# An antibody Fv against a winged helix-turn-helix regulator

The starting design is an antibody Fv directed at a winged helix-turn-helix transcriptional regulator from unclassified Theionarchaea. The target sequence may be just one domain of that protein.

Target: MKENQKDFLSVLGRSSTKKILEFLDSHDNVQLDNLTHFATSFTLKRLFQELMEFNLIKCHVQMDDEKKVWYELTEKGTKILHALRELERILRSSHTRVGE

Starting design: VH: QVQLQESGPGLVAPSQSLSITCTVSGFSRTSRVVNWVRQPPGKGLEWLGMISAYGSTDYNSALKSRLSISKDNSKSQVFLKMNSLHTDDTARYYCARTIGYYFAYWGQGTTLTVSS VL: DIVLTQSPASLSASVGETVTITCRASGNVGKFLAWYQQKQGKSPQLLVYSASNLADGVPSRFSGSGSGTQYSLKINSLQPEDFGSYYCQHSLIPPFTFGGGTKLEIK

Backbone model:
Amino acid sequence: MKENQKDFLSVLGRSSTKKILEFLDSHDNVQLDNLTHFATSFTLKRLFQELMEFNLIKCHVQMDDEKKVWYELTEKGTKILHALRELERILRSSHTRVGE
Amino acid sequence: QVQLQESGPGLVAPSQSLSITCTVSGFSRTSRVVNWVRQPPGKGLEWLGMISAYGSTDYNSALKSRLSISKDNSKSQVFLKMNSLHTDDTARYYCARTIGYYFAYWGQGTTLTVSS
Amino acid sequence: DIVLTQSPASLSASVGETVTITCRASGNVGKFLAWYQQKQGKSPQLLVYSASNLADGVPSRFSGSGSGTQYSLKINSLQPEDFGSYYCQHSLIPPFTFGGGTKLEIK
């Protein structure tokens, strides 16, 4: 629990995390197999565990005819994605001088 | 069943603003992504923008400075606003709802004519 | 932004012919490619999703194929109801751009 919280920024900084959060924000009923475009299944499973531990995504399970598992952003996940977009906007702002 | 219906002003003068409403009915409508698409007469489809389940928006890069998408979940309505209209904005405007990553449900569209 | 280049822009064909429409993406969209059919005066309708899956109620004479940046829609044995416009679209990340369209007309 405590070790995972100290790694929060490290998880957000991984190469695929923002793209995966963007995909979850813009699509409904997302299954993990839909995301293999962005990362390997192994990487996705580890990332999803961490994102769920931070309450940035949530899992849905439907047990009708066959087990169906899909994911969506939580409200917190959406706020974090917005904050990431804002950080990138600030980094590229002409009135913000990088490295000074 | 899921249904979408657009309503708008029909005719607007140049330099004015547009507001089009998409009314969504059917299952889980307040938690679904909604997209806006337009089609000028005799031309192709142009994606305008989207609003996500929790209100995040994305816009067509060329039109971003003039577009605003918002929603009212209590009324199951999504709004498209466009400022500084000119004649090239004449088109049929659609809202479309995604399930997963494709536009499964489309409204019938509403025509906007921008003319002096 | 990912640009979709659709070919041809227009196509004339006779009932019973087989036609192929292509869509080239400026970046890898994987399976996040859909095809829509639009009959004159109507709203677009989903025809193919995930590059190759037919939407419910779509006849088997339609087929989609491709991956990465190259995609095709094939219509075998054209029927009178198949004439209209066809659009590809990607749904990887916004903006969800469309191809320029292909108008399929009766010869």

Residues are numbered sequentially along each chain. Antibody residues are marked heavy or light, and unmarked residues belong to the target. Every structure and outcome here is a computed prediction, with no experimental test behind it.

The Fv sits over the end of a target helix and the loop that follows. Heavy V33 lies against S26, H27 and D28, with heavy M50, light P94 and light F96 also gathered around S26. On one side, CDR-H2 reaches D25, T74, E75, T78 and R85. On the other, heavy Y101, light F32 and light L92 share a patch formed by F23, N34, H37 and F38.

Each step mutates the template, meaning the best design so far, and is judged against it.

## Step 1: light F32L

Light F32L ranks lower than the starting design. The CDR-L1 phenylalanine spans F23, N34 and H37, whereas leucine reaches only F23. The backbone hydrogen bond from light N28 to H37 also disappears, as does the more distant salt bridge between heavy D58 and R85. This patch seems to need the breadth of a ring, and the phenylalanine stays.

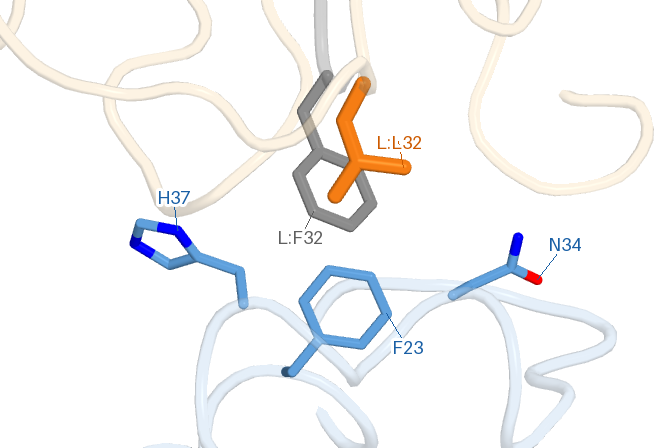
Light F32L beside target F23, N34 and H37, with the old side chain in gray, the new one in orange and target residues in blue. In every panel, a dashed line is a polar contact in that particular model; the text goes by what most predictions agree on, which may be fewer bonds.

## Step 2: heavy I99F

With heavy I99F, computed binding is essentially unchanged. Neither side chain at this CDR-H3 position makes steady contact with the target, so the added bulk apparently finds nothing to engage. The template keeps isoleucine.

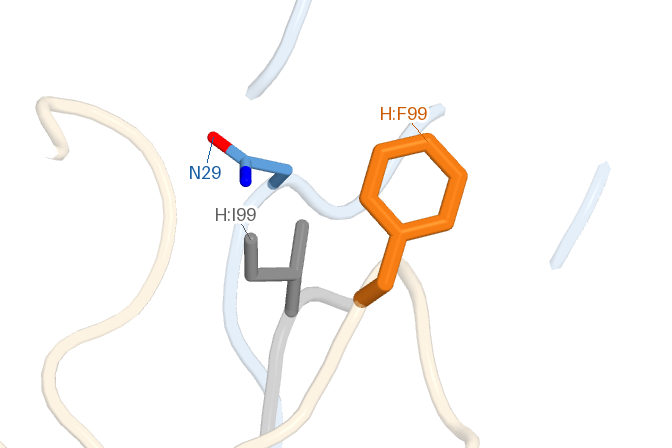
Heavy I99F, shown with target N29.

## Step 3: light V29D

Light V29D is predicted to destabilize the complex. The CDR-L1 valine only grazes H37, and the aspartate variant cannot be placed reliably on the target. Losing so slight a contact hardly explains the result. Perhaps a charge here disturbs the loop that carries light F32. Valine is retained.

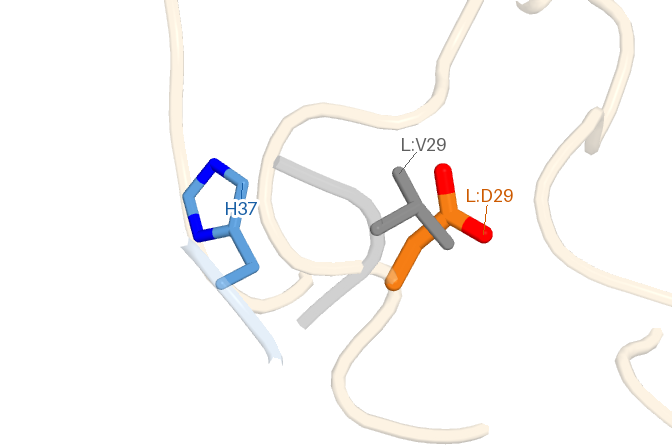
Light V29D near target H37.

## Step 4: heavy Y54F

Heavy Y54F ranks about level with the template. Both rings lie against T74, E75 and T78, which suggests that this CDR-H2 contact depends on the ring and owes little to the hydroxyl. With nothing gained, tyrosine stays.

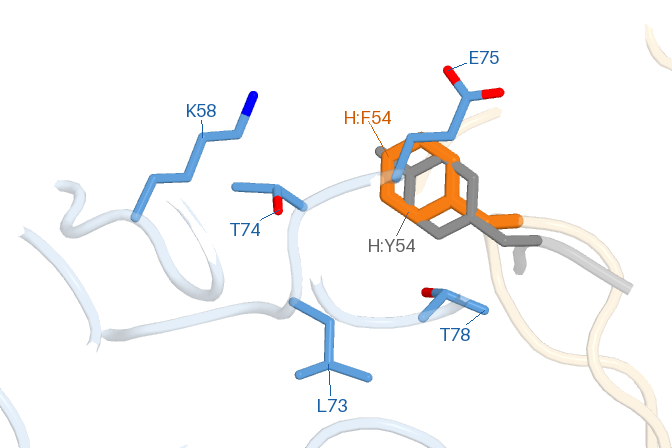
Heavy Y54F with target T74, E75 and T78.

## Step 5: light F96Y

Computed binding goes down sharply with light F96Y. The CDR-L3 phenylalanine rests on S26 and H27 at the center of the interface, and with tyrosine no dependable binding arrangement emerges. The hydroxyl that is optional at heavy 54 may have no room or hydrogen-bonding partner here. The mutation is dropped.

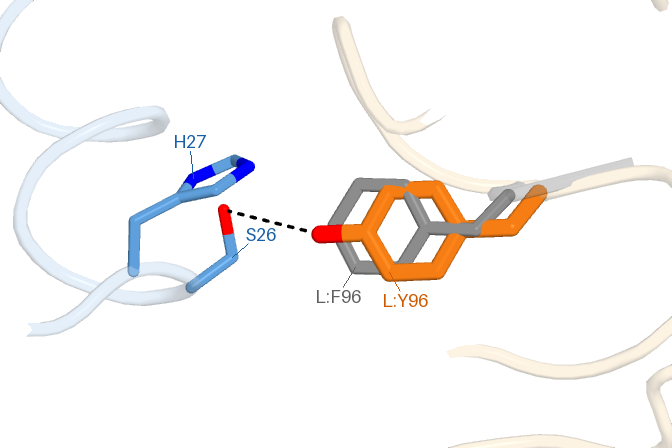
Light F96Y next to target S26 and H27.

## Step 6: heavy R32Q

Heavy R32Q leaves the ranking about where it is. The CDR-H1 arginine merely brushes D28, while the glutamine variant makes a backbone hydrogen bond to it and brings heavy T30 against W70. These extra contacts yield no clear predicted benefit, so arginine remains.

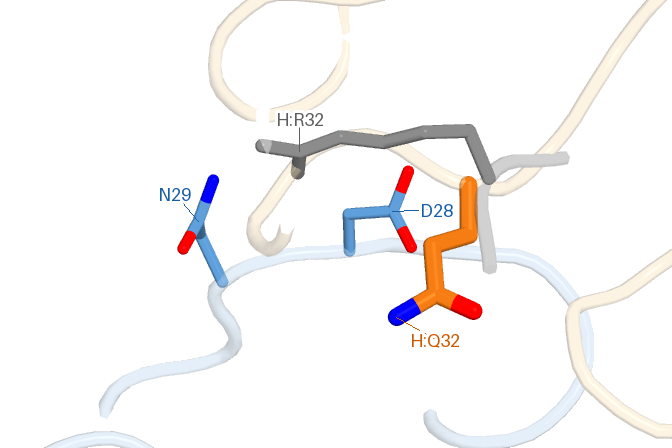
Heavy R32Q near target D28 and N29.

## Step 7: heavy A53K

Heavy A53K is predicted to stabilize the complex. Alanine at this CDR-H2 position has no steady partner, but lysine is long enough to lie along E72, on a target strand, and form a salt bridge with it. The new charge also comes close to the target's K58, yet the attraction apparently outweighs that repulsion. This design becomes the template.

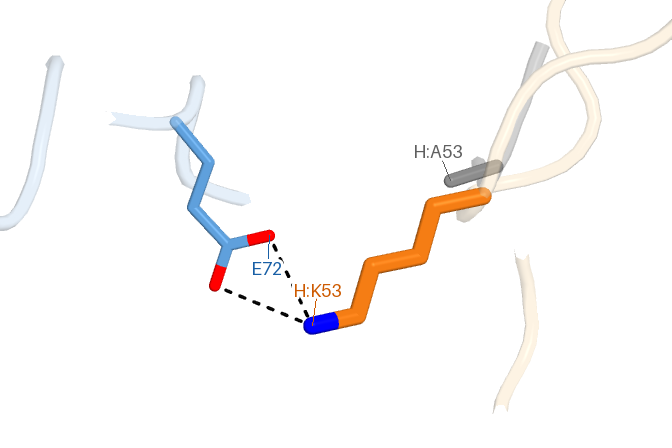
Heavy A53K with target E72.

## Step 8: heavy G100V

Computed binding goes up with heavy G100V. Glycine in CDR-H3 makes only a glancing contact with D28, whereas valine settles against F23, V30 and N34. Its neighbor, heavy Y101, gives up contact with F23 and H27 and is left hydrogen bonding to N34. The likely gain is a compact nonpolar side chain covering a largely hydrophobic spot. Valine is carried forward alongside heavy K53.

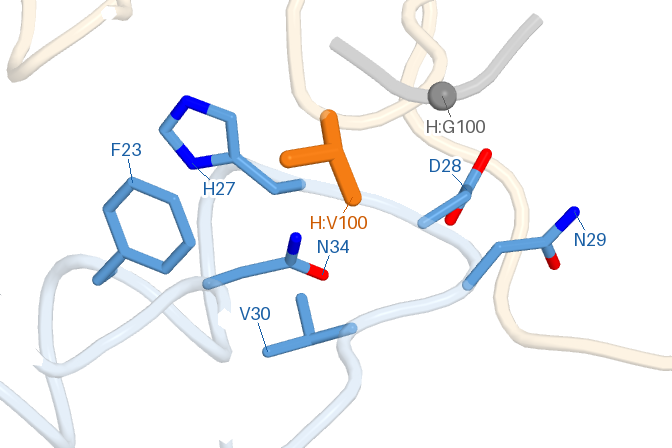
Heavy G100V among target F23, D28, V30 and N34.

## Step 9: heavy S31L and heavy S56R

Together, heavy S31L and heavy S56R make no appreciable difference to computed binding. Leucine in CDR-H1 loses the serine's hydrogen bond to D28. In CDR-H2, arginine replaces hydrogen bonds to D25 and H82 with a salt bridge to D25, but brings its charge near R85. Gains and losses may cancel, though the two effects cannot be separated. Both serines stay.

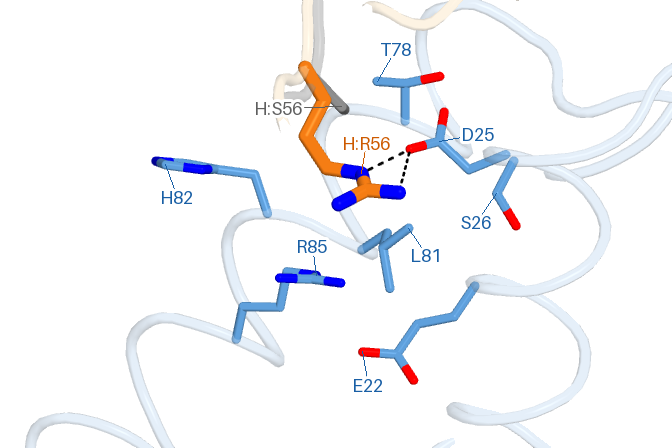
Heavy S56R with target D25, H82 and R85.

## Step 10: heavy T98E and light S91Y

The pair heavy T98E and light S91Y ranks lower. The CDR-H3 threonine only skims S26, H27 and D28. Glutamate hydrogen bonds to H27 and the backbone of D28, but sets its negative charge beside that aspartate's. The CDR-L3 tyrosine keeps the serine's backbone hydrogen bond to H27 and also leans against that residue.

Elsewhere, heavy R32 gains a salt bridge to E72, while heavy V100 loses V30 and N34. Repulsion or crowding could outweigh the new bonds, but neither mutation can be singled out, and neither is kept.

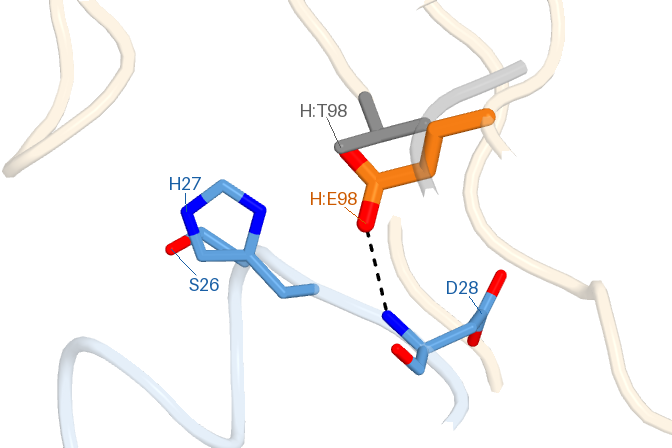
Heavy T98E beside target S26, H27 and D28.

## Step 11: heavy Y101L

Heavy Y101L brings computed binding down. Leucine has no polar group to reproduce the tyrosine's hydrogen bond to N34, and hardly reaches that residue. Across the interface, heavy S56 no longer rests against H82 and heavy D58 loses its salt bridge to R85. The long, polar-tipped tyrosine seems to help seat the Fv, and it stays.

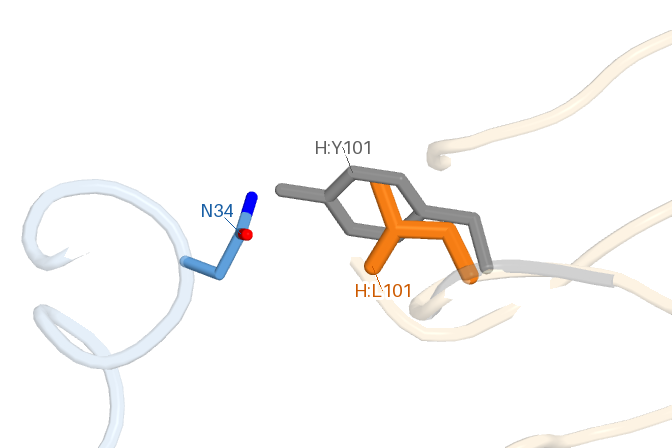
Heavy Y101L near target N34.

## Step 12: heavy T98E and heavy Y101L

Combining heavy T98E with heavy Y101L is predicted to destabilize the complex. Leucine now lies against F23, H27 and N34, but the hydrogen bond to N34 is still missing. Glutamate again bonds to H27 and the D28 backbone with its charge close to D28, and heavy V100 loses V30. Since the leucine ranks lower by itself, the glutamate's share is uncertain. The template is unchanged.

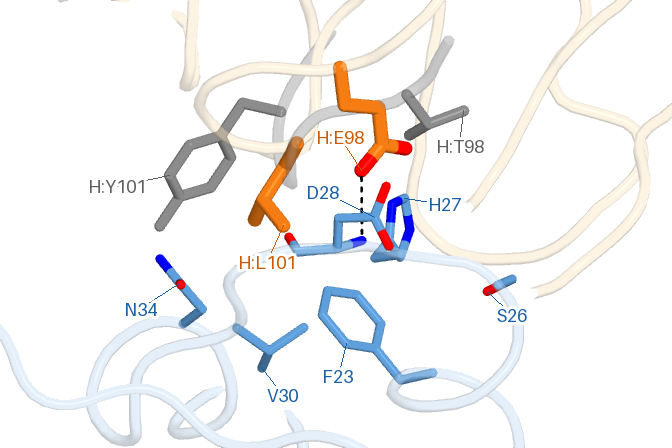
Heavy T98E and heavy Y101L with target F23, H27, D28 and N34.

## Step 13: heavy T30N and heavy D58Q

Heavy T30N with heavy D58Q ranks higher. Position 30 in CDR-H1 has no steady target contact before or after. In CDR-H2, the aspartate forms a salt bridge with R85 but sits close to the like-charged E22. Neutral glutamine hydrogen bonds to E22 and still lies against R85, although heavy S56 loses its contacts with H82.

Trading repulsion for a hydrogen bond is a plausible explanation, but without either single mutant the credit belongs to the pair. Both enter the template.

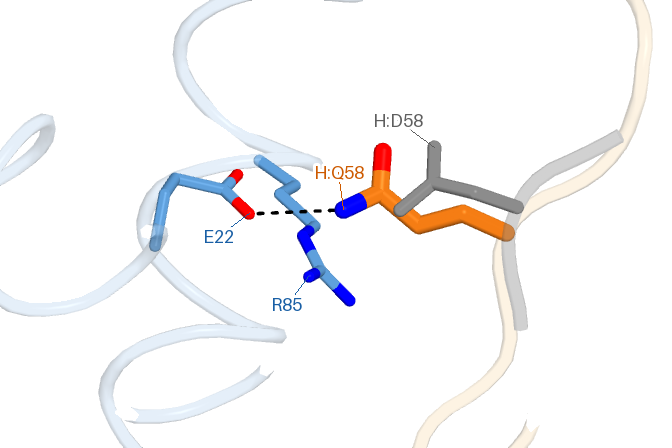
Heavy D58Q with target E22 and R85.

## Step 14: light L92I

Light L92I has no clear effect on computed binding. Either isomer at this CDR-L3 position covers H37 and F38, so the surface seems to accept both hydrophobic shapes. Leucine is kept.

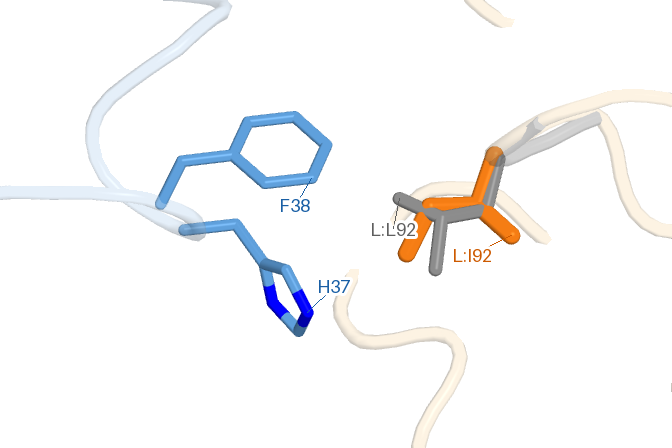
Light L92I against target H37 and F38.

## Step 15: heavy V33I and heavy T98E

Computed binding goes down when heavy V33I is paired with heavy T98E. Isoleucine in CDR-H1 preserves the valine's contacts with S26, H27 and D28, including the backbone hydrogen bond. Glutamate again bonds to H27 while placing its charge near D28. Heavy Y101 picks up F23, H27 and V30, but heavy R97 loses its salt bridge to D28 and heavy V100 loses N34.

All three designs containing heavy E98 rank lower and show this charge conflict, which makes it a reasonable suspect, though it is never tested alone. Neither mutation is kept.

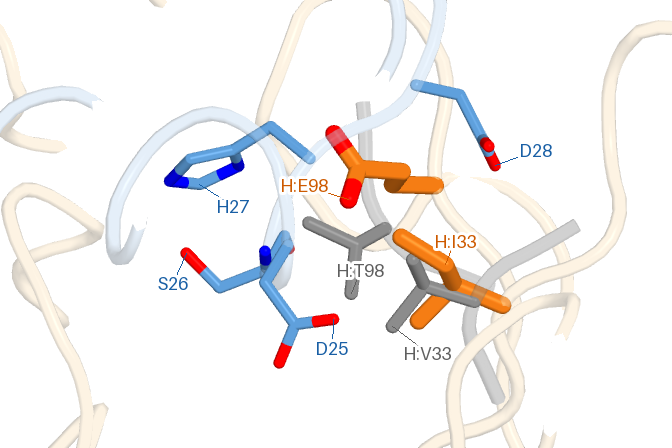
Heavy V33I and heavy T98E around target S26, H27 and D28.

## The final design

The best design overall comes from step 13 and carries heavy T30N, A53K, D58Q and G100V, with the light chain unchanged. It ranks far higher than the start, and confidence in its predicted interface is moderate.

Final design: VH: QVQLQESGPGLVAPSQSLSITCTVSGFSRNSRVVNWVRQPPGKGLEWLGMISKYGSTQYNSALKSRLSISKDNSKSQVFLKMNSLHTDDTARYYCARTIVYYFAYWGQGTTLTVSS VL: DIVLTQSPASLSASVGETVTITCRASGNVGKFLAWYQQKQGKSPQLLVYSASNLADGVPSRFSGSGSGTQYSLKINSLQPEDFGSYYCQHSLIPPFTFGGGTKLEIK

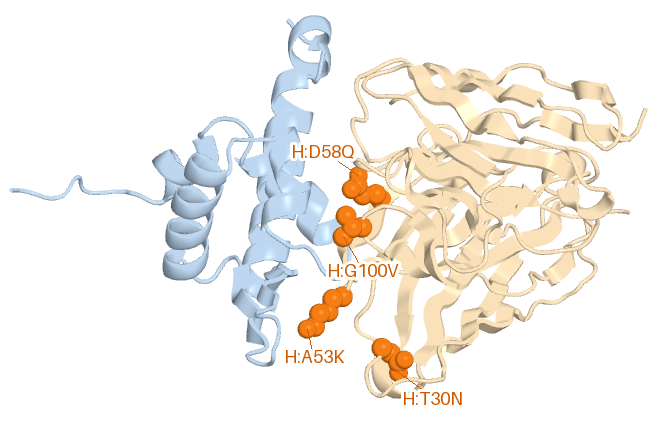
The whole final complex, with the target in pale blue, the Fv in pale orange and side chains that differ from the start as orange spheres.

## What this target wants from a binder

At the center, the predictions favor a close, largely nonpolar fit around S26 and H27, supplied by heavy V33, heavy M50, light P94 and light F96. The neighboring patch prefers a compact hydrophobe at heavy 100 against F23 and V30, a ring at light 32, and a tyrosine at heavy 101 that can hydrogen bond to N34. Light 92 accepts leucine or isoleucine, and heavy 54 accepts tyrosine or phenylalanine.

Around the acidic residues, the favored design pairs heavy K53 with E72 and heavy R97 with D28, and offers D25 hydrogen bonds from heavy S52 and S56. Where E22 and R85 present opposite charges, it uses a neutral glutamine at heavy 58, a choice tested only alongside heavy T30N.

The predictions argue most strongly against tyrosine at light 96. They also disfavor aspartate at light 29, leucine at light 32 or heavy 101 and, less certainly, glutamate at heavy 98, where new hydrogen bonds come with a like charge beside D28.